# Editing a nanobody against endo-1,4-beta-xylanase Z

The target is a bacterial protein, endo-1,4-beta-xylanase Z, or possibly one domain of it. The binding site combines short helical stretches with neighbouring loops and includes both charged and nonpolar residues. The binder is a nanobody, a single antibody domain with three variable loops, CDR1 to CDR3.

Target sequence: MLRKMLPGTLALLMLMSGASIQAEEKAQSGKQGAAELKTTIPVNMDYLIYLPENYDEKEKWPLMLFLHGAGERGDNLDLVTVHGPPKLIKNGKQFPFIVVSPQCPKEQLWQPVELTALLNDIEKNYKVDKDRIYVTGLSMGGFGTWSLAAYTPYRFAALVPICGGGEKFWVKKIKHVPIWVFHGAKDGAVPLDRSQTLVDVLKKEKADVSFTIYPEAGHDSWTETYNNPEVYEWLLKQKRKPEKEVRAAEAKAEAERKAKREAAKKKK

Starting nanobody: QVQLQESGGGLVQAGGSLRLSCAASGNTDSLYRMGWYRQAPGKEREFVAAISSDGSTAYADSVKGRFTISRDNAKNTVYLQMNSLKPEDTAVYYCASGDFEYWGQGTQVTVSS

Residues are numbered sequentially along each chain, without an antibody numbering scheme. All structures and effects described here are a model's predictions, plausible but unverified by measurement. Each round edits the baseline, meaning the best design so far.

## The three loops across the site

Round 1 introduces R33L + T57D + G98P + E101D. By the model's reckoning, this variant is a much stronger binder than the starting design. In CDR1, Arg33 gives up a salt bridge to the target's Glu72 and a hydrogen bond to His83, and Leu33 rests against Gly71, Glu72 and Val82 instead. In CDR3, Pro98 reaches the target's Gly71, where Gly98 has no steady contact. Asp57 keeps the backbone hydrogen bond to the target's Lys90, and position 101 makes no lasting contact with either side chain.

The binder's Ser56 and Ala58 also gain packing on the target's Val82 and Leu79, respectively. Closer nonpolar contact and a stiffer CDR3 may explain the gain, but no single edit can be credited. All four carry forward into the new baseline.

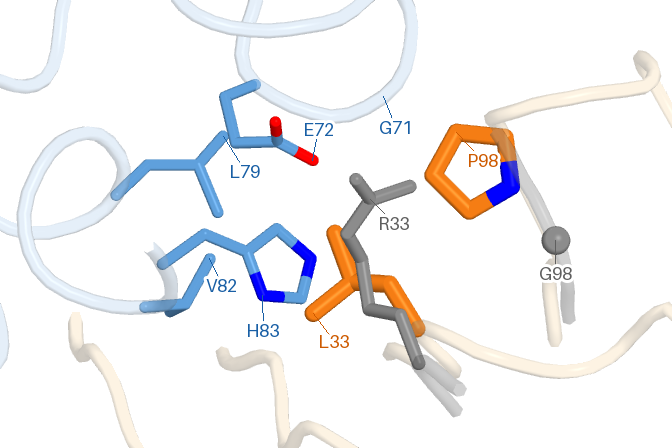
R33L and G98P near the target's Gly71, Glu72, Val82 and His83, with old side chains in gray, new ones in orange and target residues in blue. Here and below, any dashes link polar atoms that lie close in one sampled model; only those that persist from model to model count as bonds in the text.

Round 2 tries S52K + D57S + Y59S + D99E. The predicted effect on binding is strongly negative. The model cannot place this variant with confidence, so only the old contacts offer clues. The binder's Ser52 grazes the target's Val82 and His83, where a long, charged lysine may not fit. Glu99 keeps a negative charge that, in the baseline, lies near the target's Glu72. The cause remains unresolved, and the baseline stays.

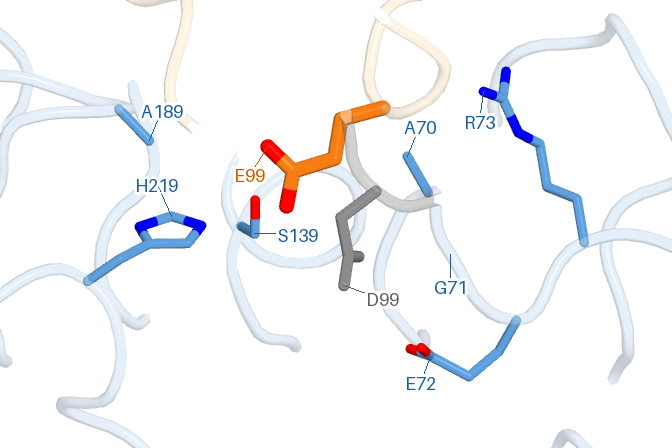
D99E with the target's Ala70, Gly71, Glu72 and Arg73.

Round 3 combines Y32S + L33W + D54P + A58I. If the binder takes on these edits, its engagement with the target will likely be severely impaired. No reliable pose emerges. Ser32 removes a ring that lies against the target's His219, Asp220 and Trp222, while Pro54 removes the charge that pairs with its Lys87. Trp33 and Ile58 add bulk at positions already in contact. Any of these could contribute, and none is kept.

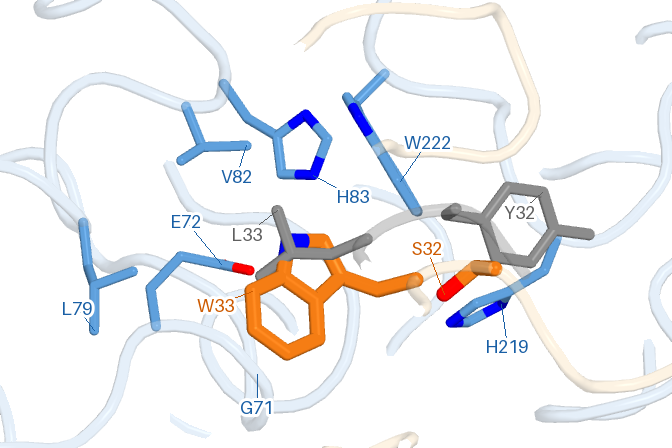
L33W and Y32S among the target's Gly71, Val82, His83, His219 and Trp222.

## CDR2 along the target's helices

Round 4 makes the single edit A58F. The model rates this variant a much weaker binder than the baseline. Ala58 sits against the target's Asp78 and Leu79, and the phenylalanine ring extends that contact to Val82. However, the binder's Ser56 loses Val82 and its Leu33 loses Gly71, while contacts near the target's His219 rearrange. The ring probably wedges the surfaces out of their close fit, so Ala58 stays.

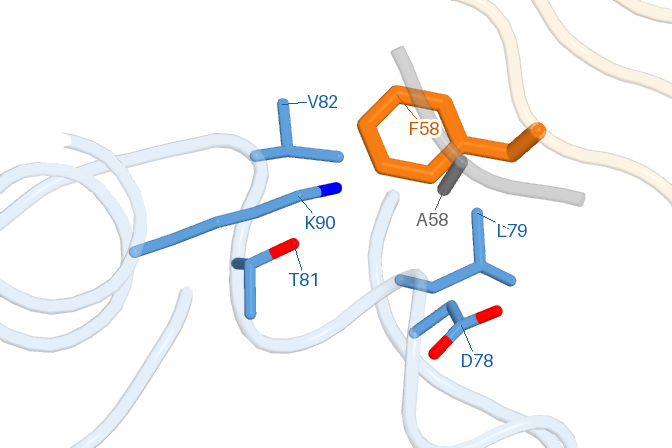
A58F beside the target's Asp78, Leu79 and Val82.

Round 5 tests D57E. Its computed effect on binding is neutral. Both residues make a backbone hydrogen bond to the target's Lys90, which a slightly longer side chain need not disturb. A salt bridge between the binder's framework residue Glu44 and the target's Lys106, also seen in the starting design, appears without evident benefit. The baseline keeps Asp57.

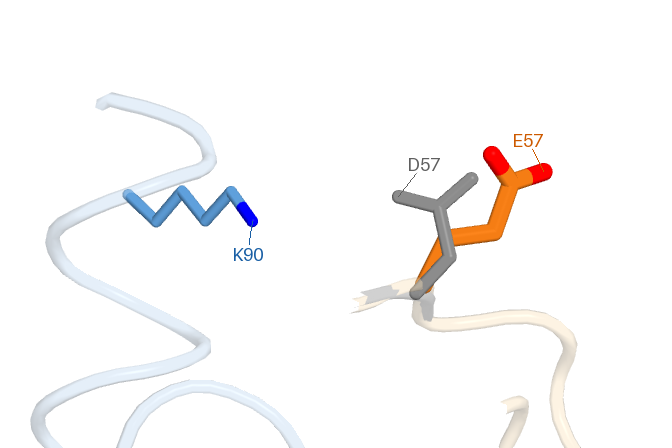
D57E next to the target's Lys90.

Round 6 brings in A50S. With this edit, engagement with the target will likely be greatly impaired. The binder's Ala50 only brushes the target's Leu79, yet the serine variant has no dependable pose. A hydroxyl may be poorly accommodated beside that nonpolar side chain, although so light a contact does not explain the size of the loss. Ala50 is retained.

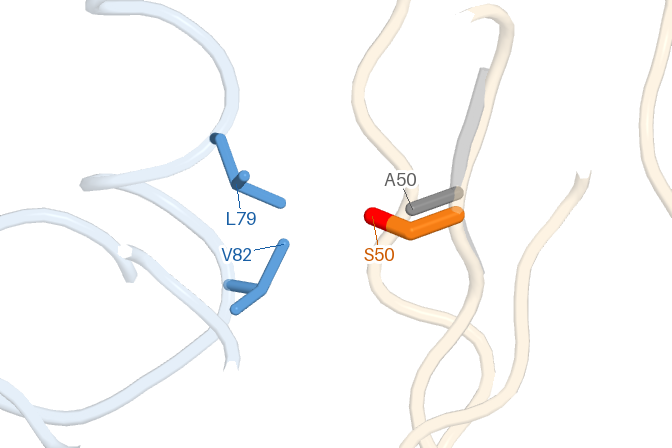
A50S near the target's Leu79 and Val82.

Round 7 changes the binder by Y59M. The model predicts a weaker binder than the baseline. Met59 preserves the backbone hydrogen bond to the target's Asp78, and the Glu44 salt bridge appears again, so the contacts do not account for the decline. The tyrosine ring may help support this part of CDR2, and it stays.

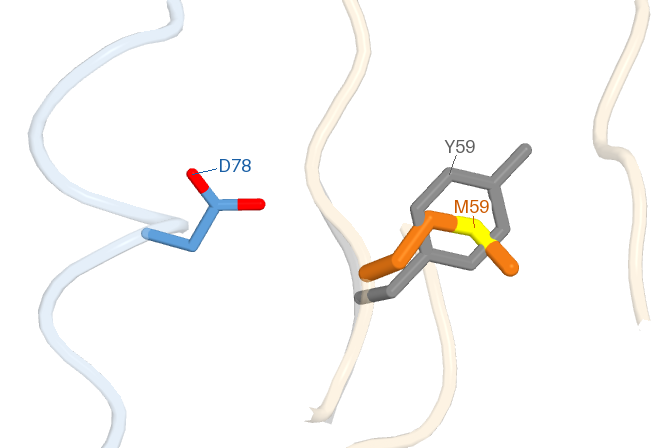
Y59M alongside the target's Asp78.

## CDR2 and CDR3 on either side of the site

Round 8 applies D57Q + A58S + D99R + F100R. The expected effect on binding is sharply negative, and the model finds no convincing placement. In the baseline, Asp99 forms a hydrogen bond to the backbone of the target's Gly71, and Phe100 leans on its Ala189. Arg99 might seem a good partner for the target's nearby Glu72, but it arrives with a second bulky cation and with changes to CDR2. Their effects cannot be separated here, and the set is dropped.

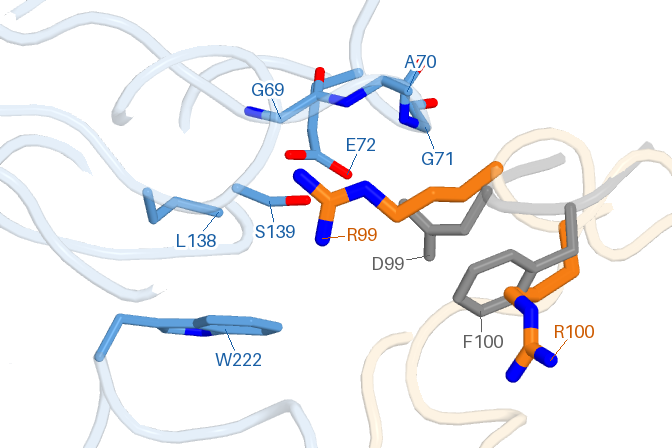
D99R and F100R, with the variant laid onto the baseline's pose, near the target's Ala70, Gly71, Glu72 and Trp222.

Round 9 introduces A50V + Y59R + D99T + F100W. With these edits, engagement will likely be much poorer. Some contacts grow: Val50 presses on the target's Leu79, and Trp100 reaches His219 as well as Ala189. But Arg59 loses the backbone bond to the target's Asp78, and Thr99 only skims Ala70 and Gly71. The binder's Ser56 and Ala58 also come away from Val82 and Leu79, respectively. Disturbed seating of CDR2 is a plausible cause, and the baseline is unchanged.

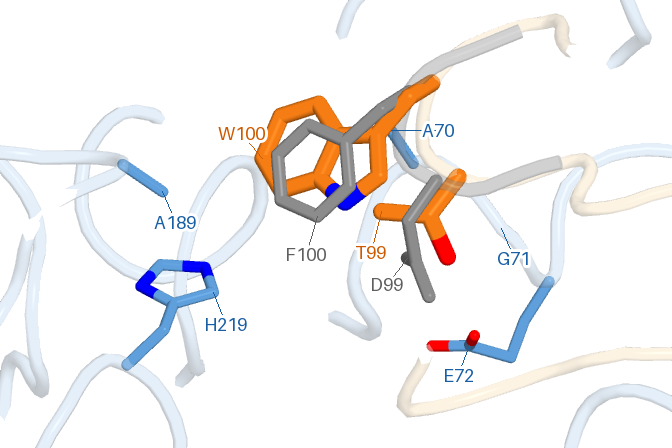
D99T and F100W with the target's Ala70, Gly71, Ala189 and His219.

Round 10 isolates A58S. By the model's estimate, this variant binds far more weakly than the baseline. Ser58 makes hydrogen bonds to the target's Asp78 and to the backbone of Asp78 and Leu79. However, it no longer packs on Leu79, and the binder's Ser56 loses Val82. New hydrogen bonds need not pay for lost packing, since polar groups must first shed water. Together with A58F, this suggests that position 58 needs to be both small and nonpolar, so alanine remains.

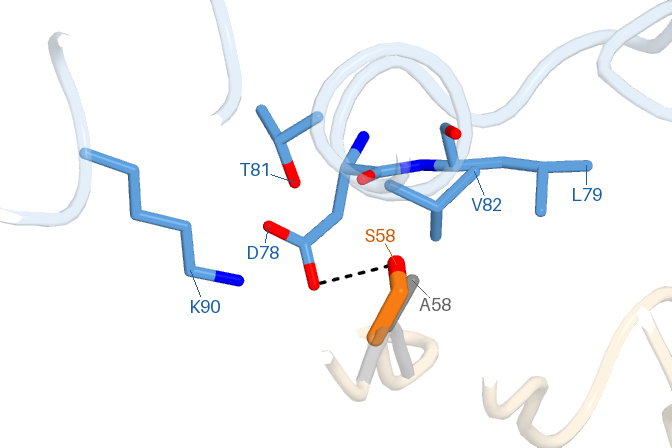
A58S against the target's Asp78, Leu79 and Val82.

Round 11 tries D54E + A58V + Y59T + D99L. The modelled effect on binding is heavily negative, with no trustworthy pose. Glu54 lengthens the side chain that pairs with the target's Lys87, and Leu99 cannot make a side-chain hydrogen bond to its Gly71. Val58 and Thr59 alter positions that are sensitive even when edited alone, making them reasonable suspects. None of the edits carries forward.

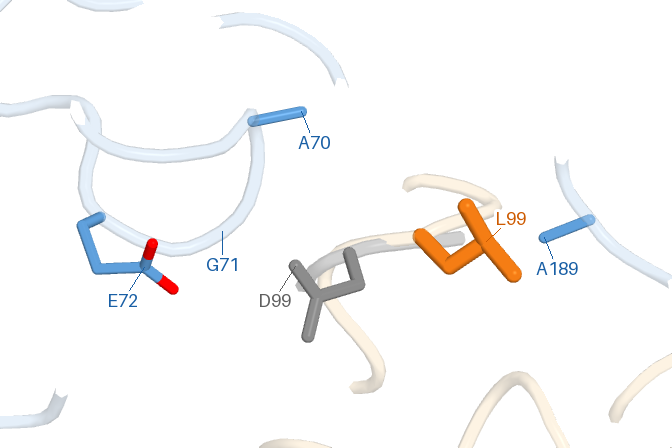
D99L near the target's Ala70, Gly71 and Glu72.

Round 12 tests D99S alone. Engagement with the target will likely be preserved. Ser99 gives up the hydrogen bond to the backbone of the target's Gly71 and makes only glancing contact with Ala70, Gly71 and Glu72. It also removes a negative charge beside Glu72, so the loss and the relief may cancel. Without a gain, the baseline keeps Asp99.

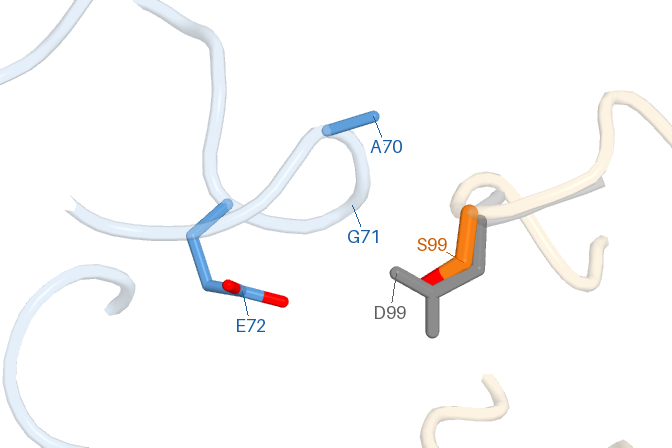
D99S beside the target's Ala70, Gly71 and Glu72.

## CDR1 and CDR3 near Asp220 and Gly71 of the target

Round 13 makes the edit Y32N. By the model's reckoning, this variant is a stronger binder than the baseline. Tyr32 lies against the target's His219, Asp220 and Trp222 and forms a hydrogen bond to the His219 backbone. Asn32 trades these contacts for a hydrogen bond to Asp220, and a compact amide may suit that acidic residue better than a large ring does. The Glu44 salt bridge to the target's Lys106 returns, but it also accompanies neutral and harmful edits. Y32N joins the baseline.

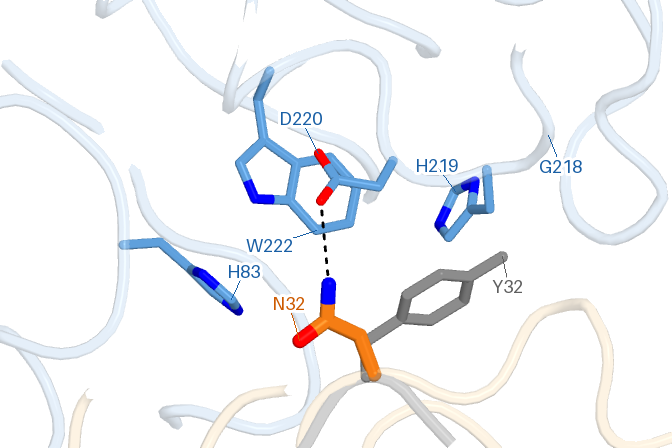
Y32N with the target's His219, Asp220 and Trp222.

Round 14 tests D99T on this new baseline. The predicted effect on binding is neutral. Like serine, threonine loses the hydrogen bond to the target's Gly71, sheds the charge near Glu72 and touches this stretch only lightly. The same trade probably applies, which suggests that the large loss in round 9 comes from its other edits. Asp99 stays.

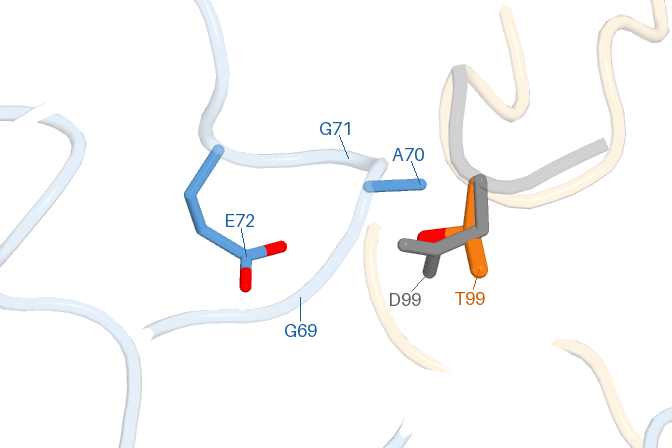
D99T near the target's Gly69, Ala70, Gly71 and Glu72.

## The resulting interface

The best design overall is the round 13 variant, which carries Y32N + R33L + T57D + G98P + E101D. It is predicted to bind much more strongly than the starting nanobody, with moderate confidence in the modelled interface.

Final nanobody: QVQLQESGGGLVQAGGSLRLSCAASGNTDSLNLMGWYRQAPGKEREFVAAISSDGSDAYADSVKGRFTISRDNAKNTVYLQMNSLKPEDTAVYYCASPDFDYWGQGTQVTVSS

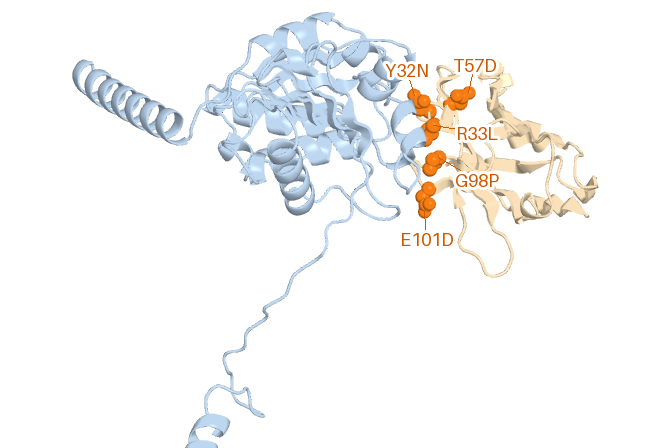
The whole final complex, with the target in pale blue, the binder in pale orange and side chains that differ from the start as orange spheres.

## What this target wants from a binder

The predictions favor a close fit of CDR2 against the target's Asp78, Leu79 and Val82. That means alanine at binder positions 50 and 58 and tyrosine at 59, with Ser56 resting on Val82. Position 57 bonds through the backbone and accepts aspartate or glutamate. The binder's Asp54 pairs with the target's Lys87, and its Phe47 lies on Asn76 and Leu79, though neither is tested alone.

Elsewhere, the model favors asparagine at binder position 32, facing the target's Asp220. Nonpolar Leu33 and Pro98 over the target's Gly71 belong to the largest predicted gain, although their individual shares are unknown. Position 99 tolerates aspartate, serine or threonine, beside a Phe100 that rests on the target's Ala189.

The predictions argue against added bulk at 58, a hydroxyl at 50 or 58, and replacing Tyr59. Above all, they disfavor edits that add a local contact while loosening the packing on the target's Leu79 and Val82.